Tuning an antibody Fv against a bacterial toxin

The surface this antibody covers belongs to a bacterial toxin, or possibly one domain of it. It spans strands, loops and parts of helices, and mixes acidic side chains with aromatic and aliphatic ones. All structures and binding effects described here come from computation, and none has been measured.

Target sequence: MYLAIKFSKSAFKHGITEADIRMAFDNVLYDERLDDSDGEEYINARFLLIGFDRNANLLEILYNIIDENTIKVFHAMKCRNIYLPRIKYKEN

Starting antibody: VH: QVQLQQSGPELEKPGASVKISCKASGYTSTSDSMNWVKQSHGKSLEWIGLISPNIGVTSYNQKFRGKATLTVDKSSSTAYMDLLSLTSEDSAVYFCARSLLIVRPFNYWGSGTPVTVSS VL: DIELTQSPAIMSASPGEKVTMTCSASSSKGYIHWYQQKSGTSPKRWIYDTSKLASGVPGRFSGSGSGNSYSLTISSVEAEDDATYYCQQTTSKSATFGSGTKVEIK

Here is the predicted structure of the unmutated complex.
Amino acid sequence: MYLAIKFSKSAFKHGITEADIRMAFDNVLYDERLDDSDGEEYINARFLLIGFDRNANLLEILYNIIDENTIKVFHAMKCRNIYLPRIKYKEN
Amino acid sequence: QVQLQQSGPELEKPGASVKISCKASGYTSTSDSMNWVKQSHGKSLEWIGLISPNIGVTSYNQKFRGKATLTVDKSSSTAYMDLLSLTSEDSAVYFCARSLLIVRPFNYWGSGTPVTVSS
Amino acid sequence: DIELTQSPAIMSASPGEKVTMTCSASSSKGYIHWYQQKSGTSPKRWIYDTSKLASGVPGRFSGSGSGNSYSLTISSVEAEDDATYYCQQTTSKSATFGSGTKVEIK
């Protein structure tokens, strides 16, 4: 069973390629549901993923869950500074 | 279909170490996380930690830091957990379990590896 | 730390009865999943993201909740539902399990 990744046209608005988005899914640092309020449907919920592209740049990626094995990416860009505090990885 | 084959039962003495393996077969995604879970007799499940098989990044439950070490051999699609300095409290069944992403449900579980630490 | 409190620990039901179990989470920021475990077997994913049924799960099962309170309901129990059910909250850093609710079918 694979994680199937589908893309809307808006996923590419900021010039991030499909290959770099797929690479970020292979190198995930953070994943969080953004629309965590009472009464919201999960079908419409937005999820934030932060991961590395092929050049070790951090990407911010937004996606919806379509079904058990499928997601749809609708936004990808270089990770904005406002999301960096969410990546808490302590060096040992 | 993805299958997770775990190494067999272990019987050890206090103070010993054990290494448990979990081999993935069928198909695996590079974004998958391998999770490890402890189930003590008559008790709930405890998450030990995870390892990202592609880049080897780990995250541990603080309770298990220094007790458990997670590694992966990508060439054999095998994840490992080392348990150190065993005590009777480490006697449990240990599961490996795969999630498609870090926060996703554990969609595939190994059959479990019983570890018994005799006094 | 995330804590999950499941209630009840054990319940008995006759075939055809409706049963409901609860899971109280200390954090509202995670995802809630449910697993079924039959004696001597590995857990199976059952319900994910609060209310979505995993493939092959009978329609008599449902999940609901938001914020800090979640539930699993079996609308009309069957003998095959005899199992322990665990809730789980996942975050980017943790995957905490509840203590489980054992359902015994008479």
């Amino acid at each position: 069973m694979y994680l199937a990744i589908k893309f809307s046209k808006s996923a590419f608005k900021h010039g991030i390629t499909e290959a770099d988005i797929r690479m970020a899914f292979d190198n995930v640092l953070y994943d969080e549901r953004l629309d965590d309020s009472d009464g919201e449907e999960y079908i419409n919920a937005r999820f934030l993923l932060i991961g590395f592209d092929r050049n070790a740049n951090l990407l911010e990626i937004l996606y919806n869950i379509i079904d058990e094995n499928t997601i749809k990416v609708f936004h990808a860009m270089k990770c904005r500074n406002i999301y960096l505090p969410r990546i808490k990885y302590k060096e040992n | 279909q993805v299958q997770l084959q775990q190494s067999g039962p272990e019987l050890e003495k206090p103070g010993a170490s054990v290494k448990i393996s979990c081999k993935a077969s069928g198909y695996t995604s590079t974004s998958d996380s391998m999770n490890w879970v402890k189930q003590s007799h008559g008790k709930s499940l405890e998450w030990i930690g995870l390892i990202s098989p592609n880049i080897g990044v780990t995250s541990y439950n603080q309770k298990f830091r220094g007790k458990a070490t997670l590694t992966v051999d990508k060439s054999s699609s095998t994840a490992y957990m080392d348990l150190l300095s065993l005590t009777s409290e480490d006697s449990a069944v240990y599961f490996c379990a795969r999630s498609l992403l870090i926060v996703r449900p554990f969609n595939y579980w190994g059959s479990g590896t019983p570890v018994t630490v005799s006094s | 730390d995330i804590e999950l409190t499941q209630s009840p620990a054990i319940m008995s039901a006759s075939p055809g009865e409706k049963v409901t179990m609860t899971c109280s989470a200390s954090s509202s920021k995670g995802y809630i999943h449910w697993y079924q475990q039959k004696s001597g077997t590995s857990p199976k994913r059952w319900i994910y993201d609060t209310s979505k049924l995993a493939s092959g799960v009978p329609g008599r099962f449902s999940g609901s909740g938001s914020g800090n309170s979640y539930s699993l309901t079996i609308s009309s129990v069957e003998a095959e539902d005899d199992a322990t059910y665990y809730c789980q909250q996942t975050t980017s850093k943790s995957a905490t399990f509840g203590s489980g609710t054992k359902v015994e079918i008479k």

Antibody residues carry the prefix H: for the heavy chain or L: for the light chain, and toxin residues have no prefix. Numbering runs sequentially along each chain, without an antibody scheme. Each round mutates the parent sequence, meaning the best design so far, and is judged against it. The starting antibody cannot be placed reliably on the toxin, so its contacts are unknown.

1. H:Y108F + L:Y48I + L:D49G is a predicted loss for binding. The mutations remove a hydroxyl from CDR-H3, an aromatic ring from the light framework and a negative charge from CDR-L2. Neither parent nor variant has a dependable pose, so contacts cannot explain the loss. The starting sequence stays.

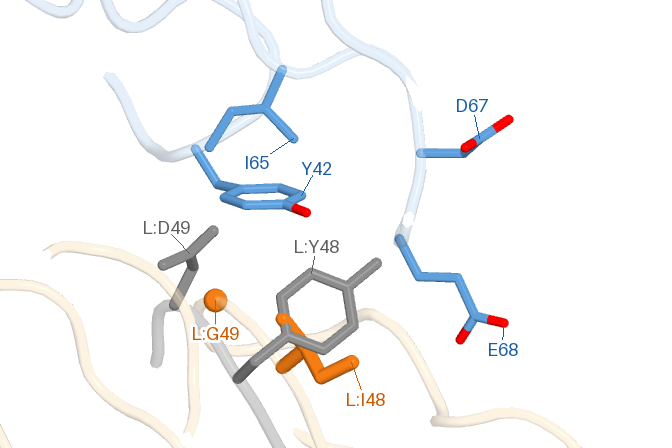
L:Y48I + L:D49G near Tyr42, Ile65, Asp67 and Glu68, with old side chains gray, new ones orange and toxin residues blue, as in every close-up. The close-ups each come from a single predicted structure, whose polar contacts are dashed; some don't hold up in repeat predictions, and the text doesn't count them.

2. Here H:I55L + L:S51N is examined. Predicted binding is essentially unaffected. The variant can be placed, with H:Leu55 of CDR-H2 resting against Asn27 and Leu29, while L:Asn51 of CDR-L2 finds no lasting partner. A leucine is a reasonable neighbor for Leu29, but the isoleucine it replaces is similarly hydrophobic. The mutations are not kept.

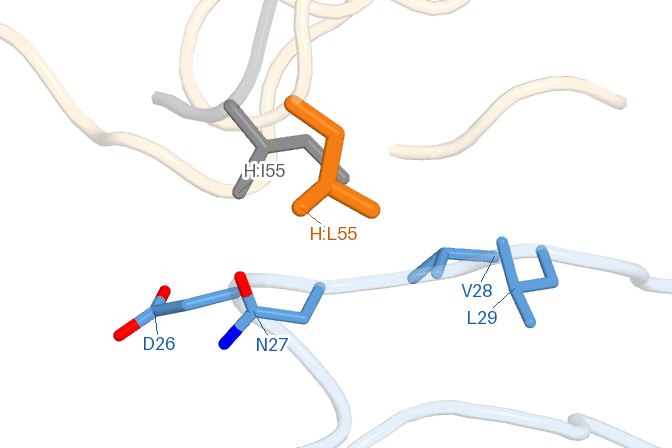
H:I55L beside Asp26, Asn27, Val28 and Leu29.

3. Of the two, the parent sequence and the H:L100G + H:L101Q + H:V103N variant, the better predicted binder is the parent. Three aliphatic side chains in CDR-H3 give way to glycine and two polar amides. The loop may need its hydrophobic character, though with both poses uncertain this is only an inference.

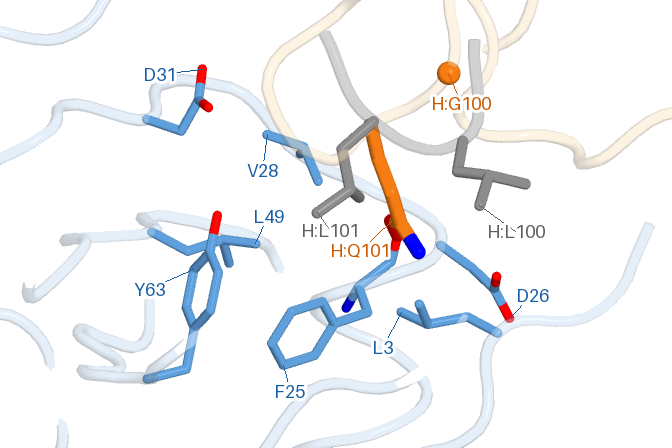
H:L100G + H:L101Q with Leu3, Phe25, Val28 and Tyr63 among the surrounding toxin residues.

4. For H:I55L + H:L100T + H:Y108Q, the computed verdict is detrimental. Alongside the conservative CDR-H2 swap, two large CDR-H3 side chains become smaller and more polar. There are again no trustworthy contacts to compare, and no single mutation can be blamed. The parent is unchanged.

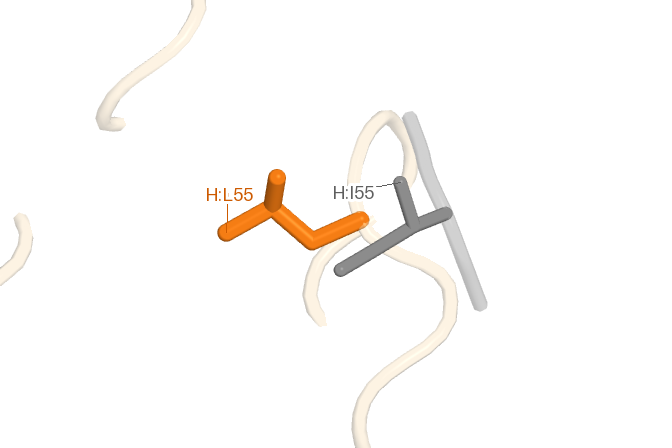
H:I55L, with the earlier antibody laid onto the new pose and no toxin residue close enough to draw.

5. Bearing H:T30S + L:K52M, the antibody is predicted to bind more strongly. A defined pose emerges, in which H:Ser30 of CDR-H1 hydrogen-bonds to Asp26 and L:Met52 of CDR-L2 lies against Tyr42. A small hydroxyl side chain suits a carboxylate, and methionine offers an aromatic ring a flexible, uncharged neighbor. Either could account for the gain, and both are carried forward.

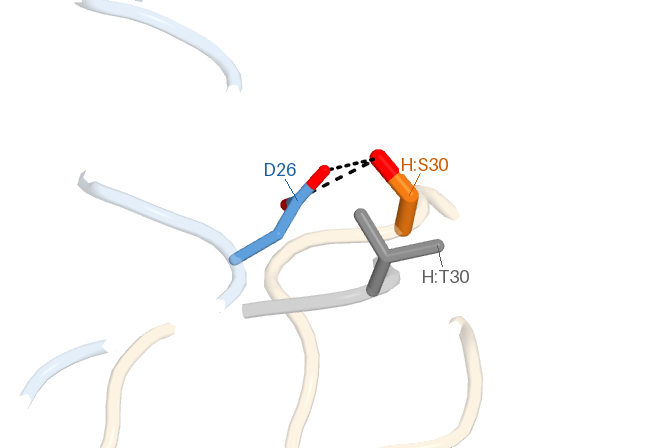
H:T30S next to Asp26.

6. The model suggests that H:I55L + H:Y108W + L:Y31D leaves affinity lower than before. In the parent, H:Ile55 only grazes Asn27 and H:Tyr108 leans on Met1. L:Tyr31 of CDR-L1 does much more, contacting Asp31, Glu32, Arg33 and Phe47 and hydrogen-bonding to Asp31 and to the backbone of Glu32 and Arg33. The variant has no reliable pose. Replacing that ring with a negative charge beside two acids is a plausible cause, although it is not tested alone. The parent stays.

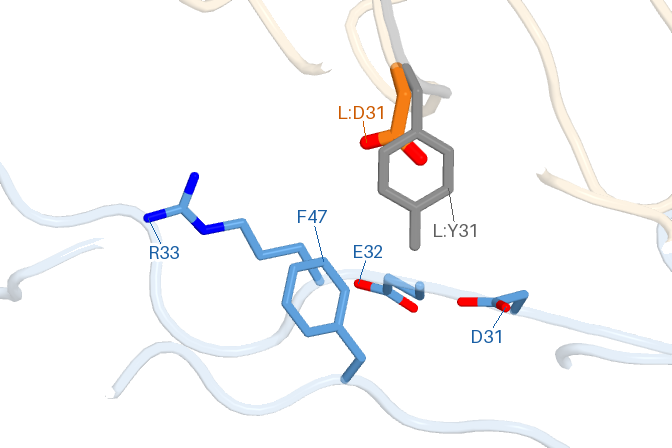
L:Y31D near Asp31, Glu32, Arg33 and Phe47, with the variant laid onto the earlier pose.

7. H:L100F is a loss for modelled binding. H:Leu100 of CDR-H3 nestles against Tyr2, Leu3 and Asn69, and with phenylalanine there the pose becomes uncertain. Both residues are hydrophobic, so the shape of the side chain probably matters: a flat, rigid ring may not fit where a branched chain does. Leucine is retained.

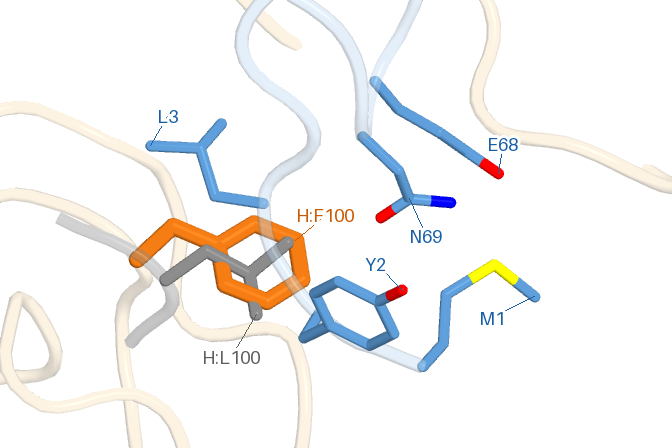
H:L100F among Met1, Tyr2, Leu3, Glu68 and Asn69.

8. Here L:D49F is examined. Binding is diminished in the prediction. L:Asp49 of CDR-L2 touches Tyr42 and hydrogen-bonds to it, whereas the variant cannot be placed with confidence. Phenylalanine might seem a natural partner for tyrosine, but it adds bulk and cannot make that bond. Aspartate stays.

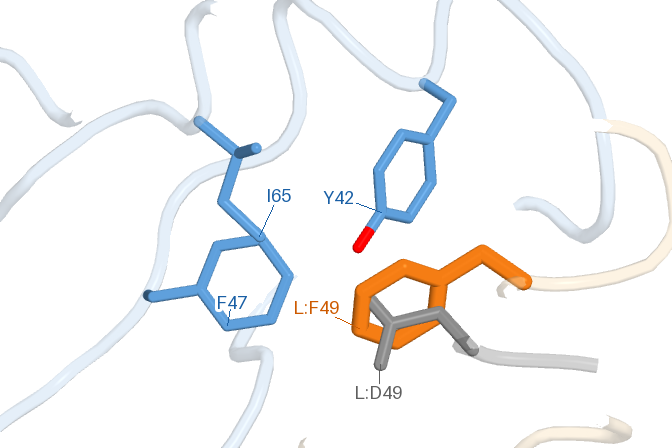
L:D49F near Tyr42, Phe47 and Ile65.

9. Between the parent sequence and H:S31G + H:L100F, the predicted better binder is the parent. H:Ser31 of CDR-H1 bonds to Asp26 through its backbone, which glycine could in principle also do, but the variant has no settled pose. H:L100F is unfavorable alone, so this round shows only that glycine does not rescue it.

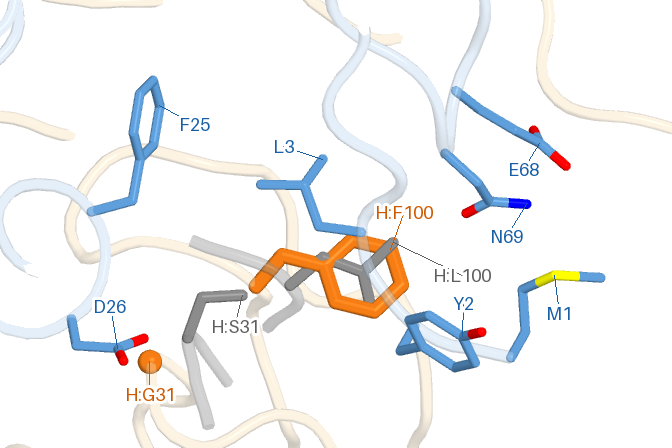
H:S31G + H:L100F with Tyr2, Leu3, Phe25, Asp26 and Asn69.

10. The H:N54R variant is computed to be detrimental to binding. H:Asn54 of CDR-H2 brushes Asp26, so an arginine might be expected to form a salt bridge. Instead the pose loses definition. The slight original contact does not explain this, though the longer side chain may simply lack room. Asparagine is kept.

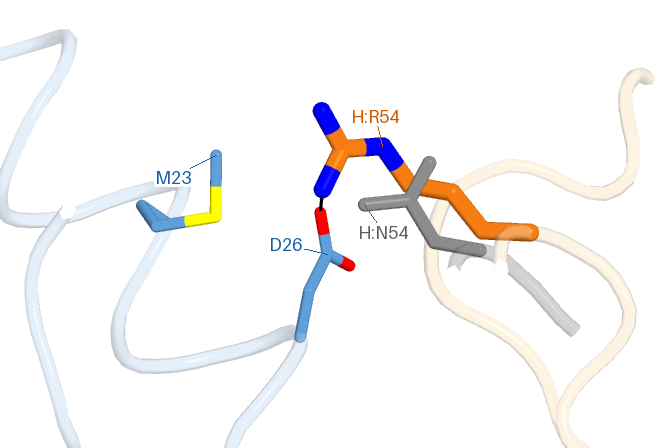
H:N54R near Met23 and Asp26.

11. Bearing H:L101I + H:I102V, the antibody is expected to bind less strongly. In the parent's CDR-H3, H:Leu101 sits against Leu3 and Phe25, and H:Ile102 against Val28. The mutations move one branch point and trim one carbon, yet no dependable pose remains. This hydrophobic patch appears sensitive to shape at one or both positions, and neither mutation is kept.

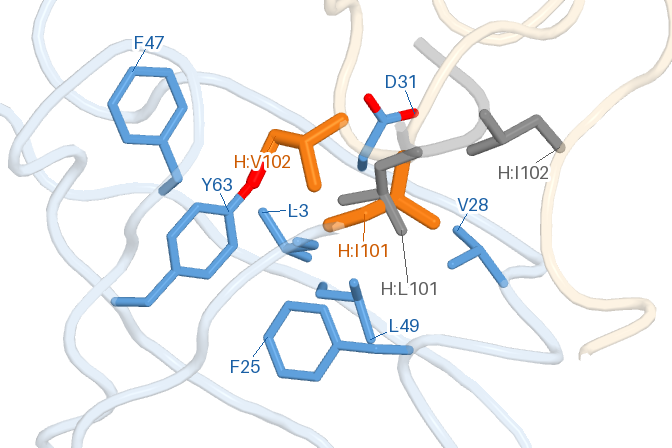
H:L101I + H:I102V with Leu3, Phe25, Val28, Phe47 and Tyr63.

12. The model suggests that L:S55R lowers affinity. L:Ser55 of CDR-L2 hydrogen-bonds to Glu68 through its backbone, and the variant's position is uncertain. Arginine retains those backbone atoms and complements the glutamate's charge, so the contacts offer no clear reason for the loss. Serine remains.

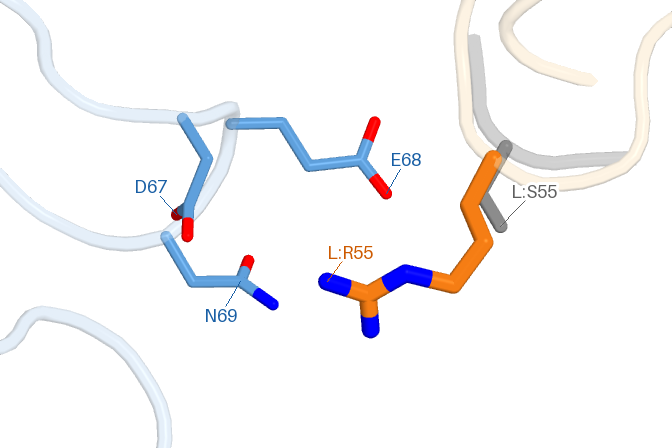
L:S55R near Asp67, Glu68 and Asn69.

13. L:Y48K is a predicted loss for binding. The framework residue L:Tyr48 lies against Glu68, and with lysine there the antibody is no longer placed reliably. The broad ring probably provides support that a slender charged chain cannot, even next to an acid. Tyrosine is kept.

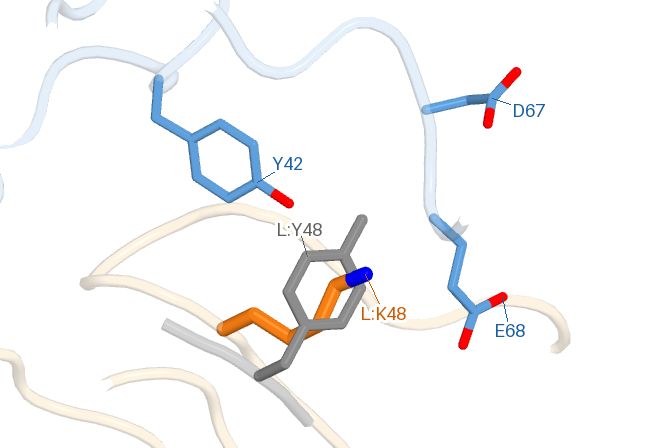
L:Y48K beside Tyr42, Asp67 and Glu68.

14. Here H:S30L is examined. Modelled binding is diminished by it. Leucine cannot reproduce the hydrogen bond from H:Ser30 to Asp26, and the variant lacks a credible pose. The missing hydroxyl may matter, or the trouble may be hydrophobic bulk beside a carboxylate. The parent stands.

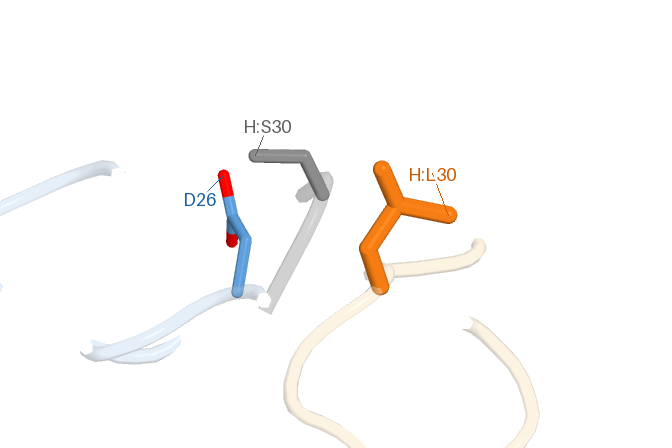
H:S30L next to Asp26.

15. Of the parent sequence and H:S30G + H:Y108N + L:S92N, the better predicted binder is the variant, by a wide margin. The pose shifts. H:Gly30 gives up the serine's hydrogen bond and only skims Phe25 and Asp26, but H:Ser29 now bonds to Asp26, and the backbones of H:Ser31 and Phe25 bond to each other. H:Asn108 has no steady contact where tyrosine met Met1, while H:Val2 reaches Tyr2 and H:Val103 leaves Asp31. In CDR-L3, L:Ser92 touches Tyr30 and bonds to the Asp31 backbone, whereas L:Asn92 touches Glu32 and Arg33 and bonds to the Arg33 backbone. Smaller heavy-chain side chains may let the antibody settle differently, but the effects are not separated here. All three mutations are carried forward.

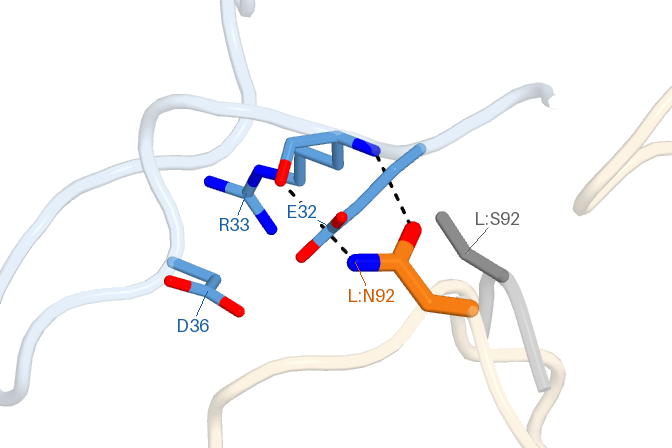
L:S92N near Glu32, Arg33 and Asp36, with the earlier antibody laid onto the new pose.

16. For H:G30R + H:N54H, the computed verdict is strongly detrimental. In the parent, H:Gly30 sits at the edge of Phe25 and Asp26, and H:Asn54 hydrogen-bonds to the Asp26 backbone. Both replacements are larger, and the pose becomes unreliable. Crowding around Asp26 would fit this result as well as rounds 10 and 14. Neither mutation is kept.

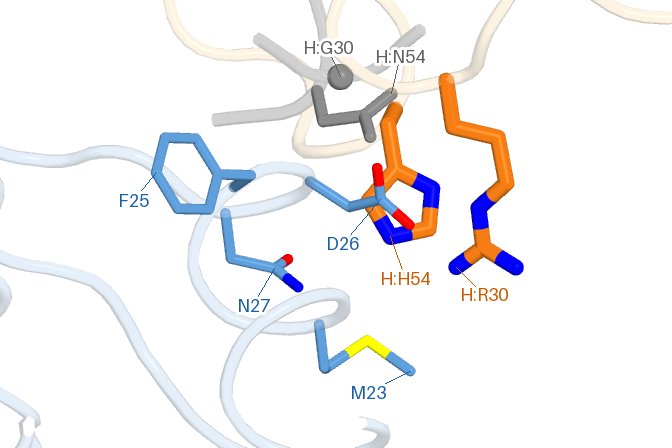
H:G30R + H:N54H near Met23, Phe25, Asp26 and Asn27.

17. Bearing L:N92S, a return to the original residue, the antibody is predicted to bind more strongly. Serine keeps the contact with Glu32 and the bond to the Arg33 backbone, though it no longer rests against Arg33. Elsewhere, H:Ile102 gains contact with Glu32 and H:Ser29 loses its bond to Asp26. The smaller residue seems sufficient here, which suggests that the gain in round 15 comes from one or both heavy-chain mutations. This variant becomes the parent.

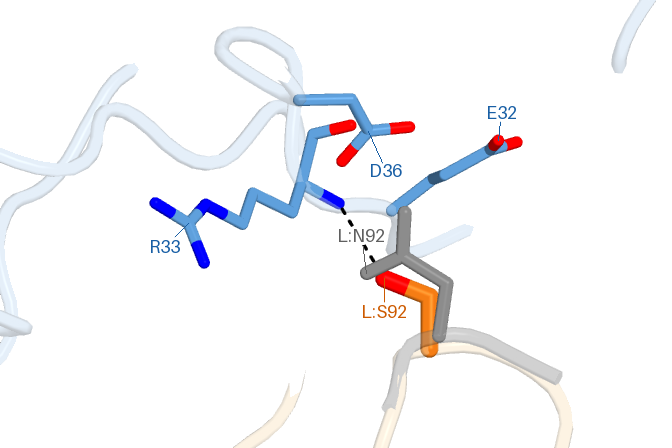
L:N92S beside Glu32, Arg33 and Asp36.

18. The model suggests that H:G30S + H:L100F + H:V103I leaves affinity far lower than before. In the parent, the H:Gly30 backbone bonds to Asp26, H:Leu100 fits against Met1, Tyr2 and Asn69, and H:Val103 meets Phe47. Every mutation adds bulk, and no convincing pose survives. H:L100F is a suspect after round 7, but the other two may contribute. The parent is retained.

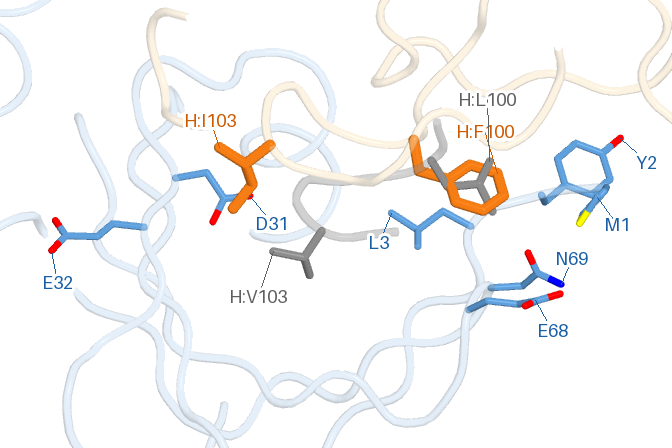
H:L100F + H:V103I with Met1, Tyr2, Leu3, Asp31, Glu32 and Asn69.

The best design overall comes from round 17 and differs from the start by H:T30G + H:Y108N + L:K52M. Its predicted binding is far better than the starting antibody's, although the modelled interface is only moderately confident.

Final antibody: VH: QVQLQQSGPELEKPGASVKISCKASGYTSGSDSMNWVKQSHGKSLEWIGLISPNIGVTSYNQKFRGKATLTVDKSSSTAYMDLLSLTSEDSAVYFCARSLLIVRPFNNWGSGTPVTVSS VL: DIELTQSPAIMSASPGEKVTMTCSASSSKGYIHWYQQKSGTSPKRWIYDTSMLASGVPGRFSGSGSGNSYSLTISSVEAEDDATYYCQQTTSKSATFGSGTKVEIK

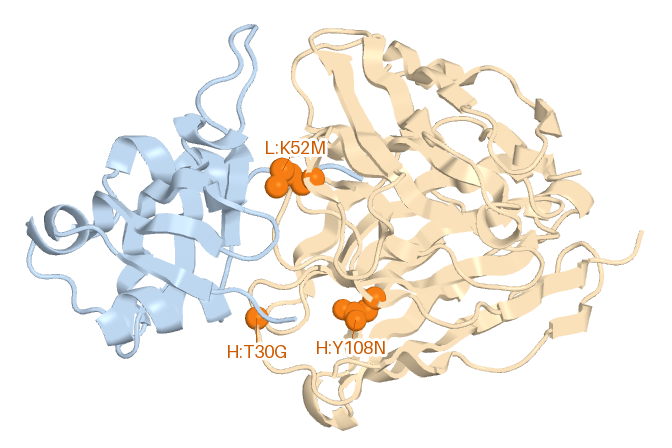
The whole final complex, with the toxin pale blue, the antibody pale orange and the side chains that differ from the start as orange spheres.

The predictions favor a closely fitted, aliphatic CDR-H3 against this toxin. H:Leu100 covers Met1, Tyr2 and Asn69; H:Leu101 meets Leu3, Phe25 and Tyr63; H:Ile102 lies against Asp31, Glu32 and Phe47; and H:Val103 also touches Phe47. On either side, H:Arg98 bonds to the Met1 backbone and H:Arg104 rests on Ile65.

Around Phe25 and Asp26, they favor compact residues and hydrogen bonds involving backbone, as supplied by H:Gly30, H:Ser31 and H:Asn54. Nearby, the hydrophobic H:Ile55 covers Asn27, Leu29 and Phe52, and the framework's H:Arg65 bonds to the backbone of the toxin's Asn92.

In the light chain, the favored design keeps aromatic rings at L:Tyr31, against Tyr42 and Phe47, and at L:Tyr48, against Glu68. The small, polar L:Ser92 and the backbone of L:Lys29 both bond to Arg33, and L:Lys29 also engages Asp36. H:Asn108 and L:Met52 belong to the design but have no steady final contacts and are never tested alone.

The predictions argue against phenylalanine in place of H:Leu100 or L:Asp49, reshaping the hydrophobic CDR-H3 residues, and adding bulk near Asp26. They also discourage adding positive charge merely because an acid is close. The existing L:Arg45 forms a salt bridge with Glu68, yet every variant that introduces an arginine or lysine is predicted to bind less well than its parent.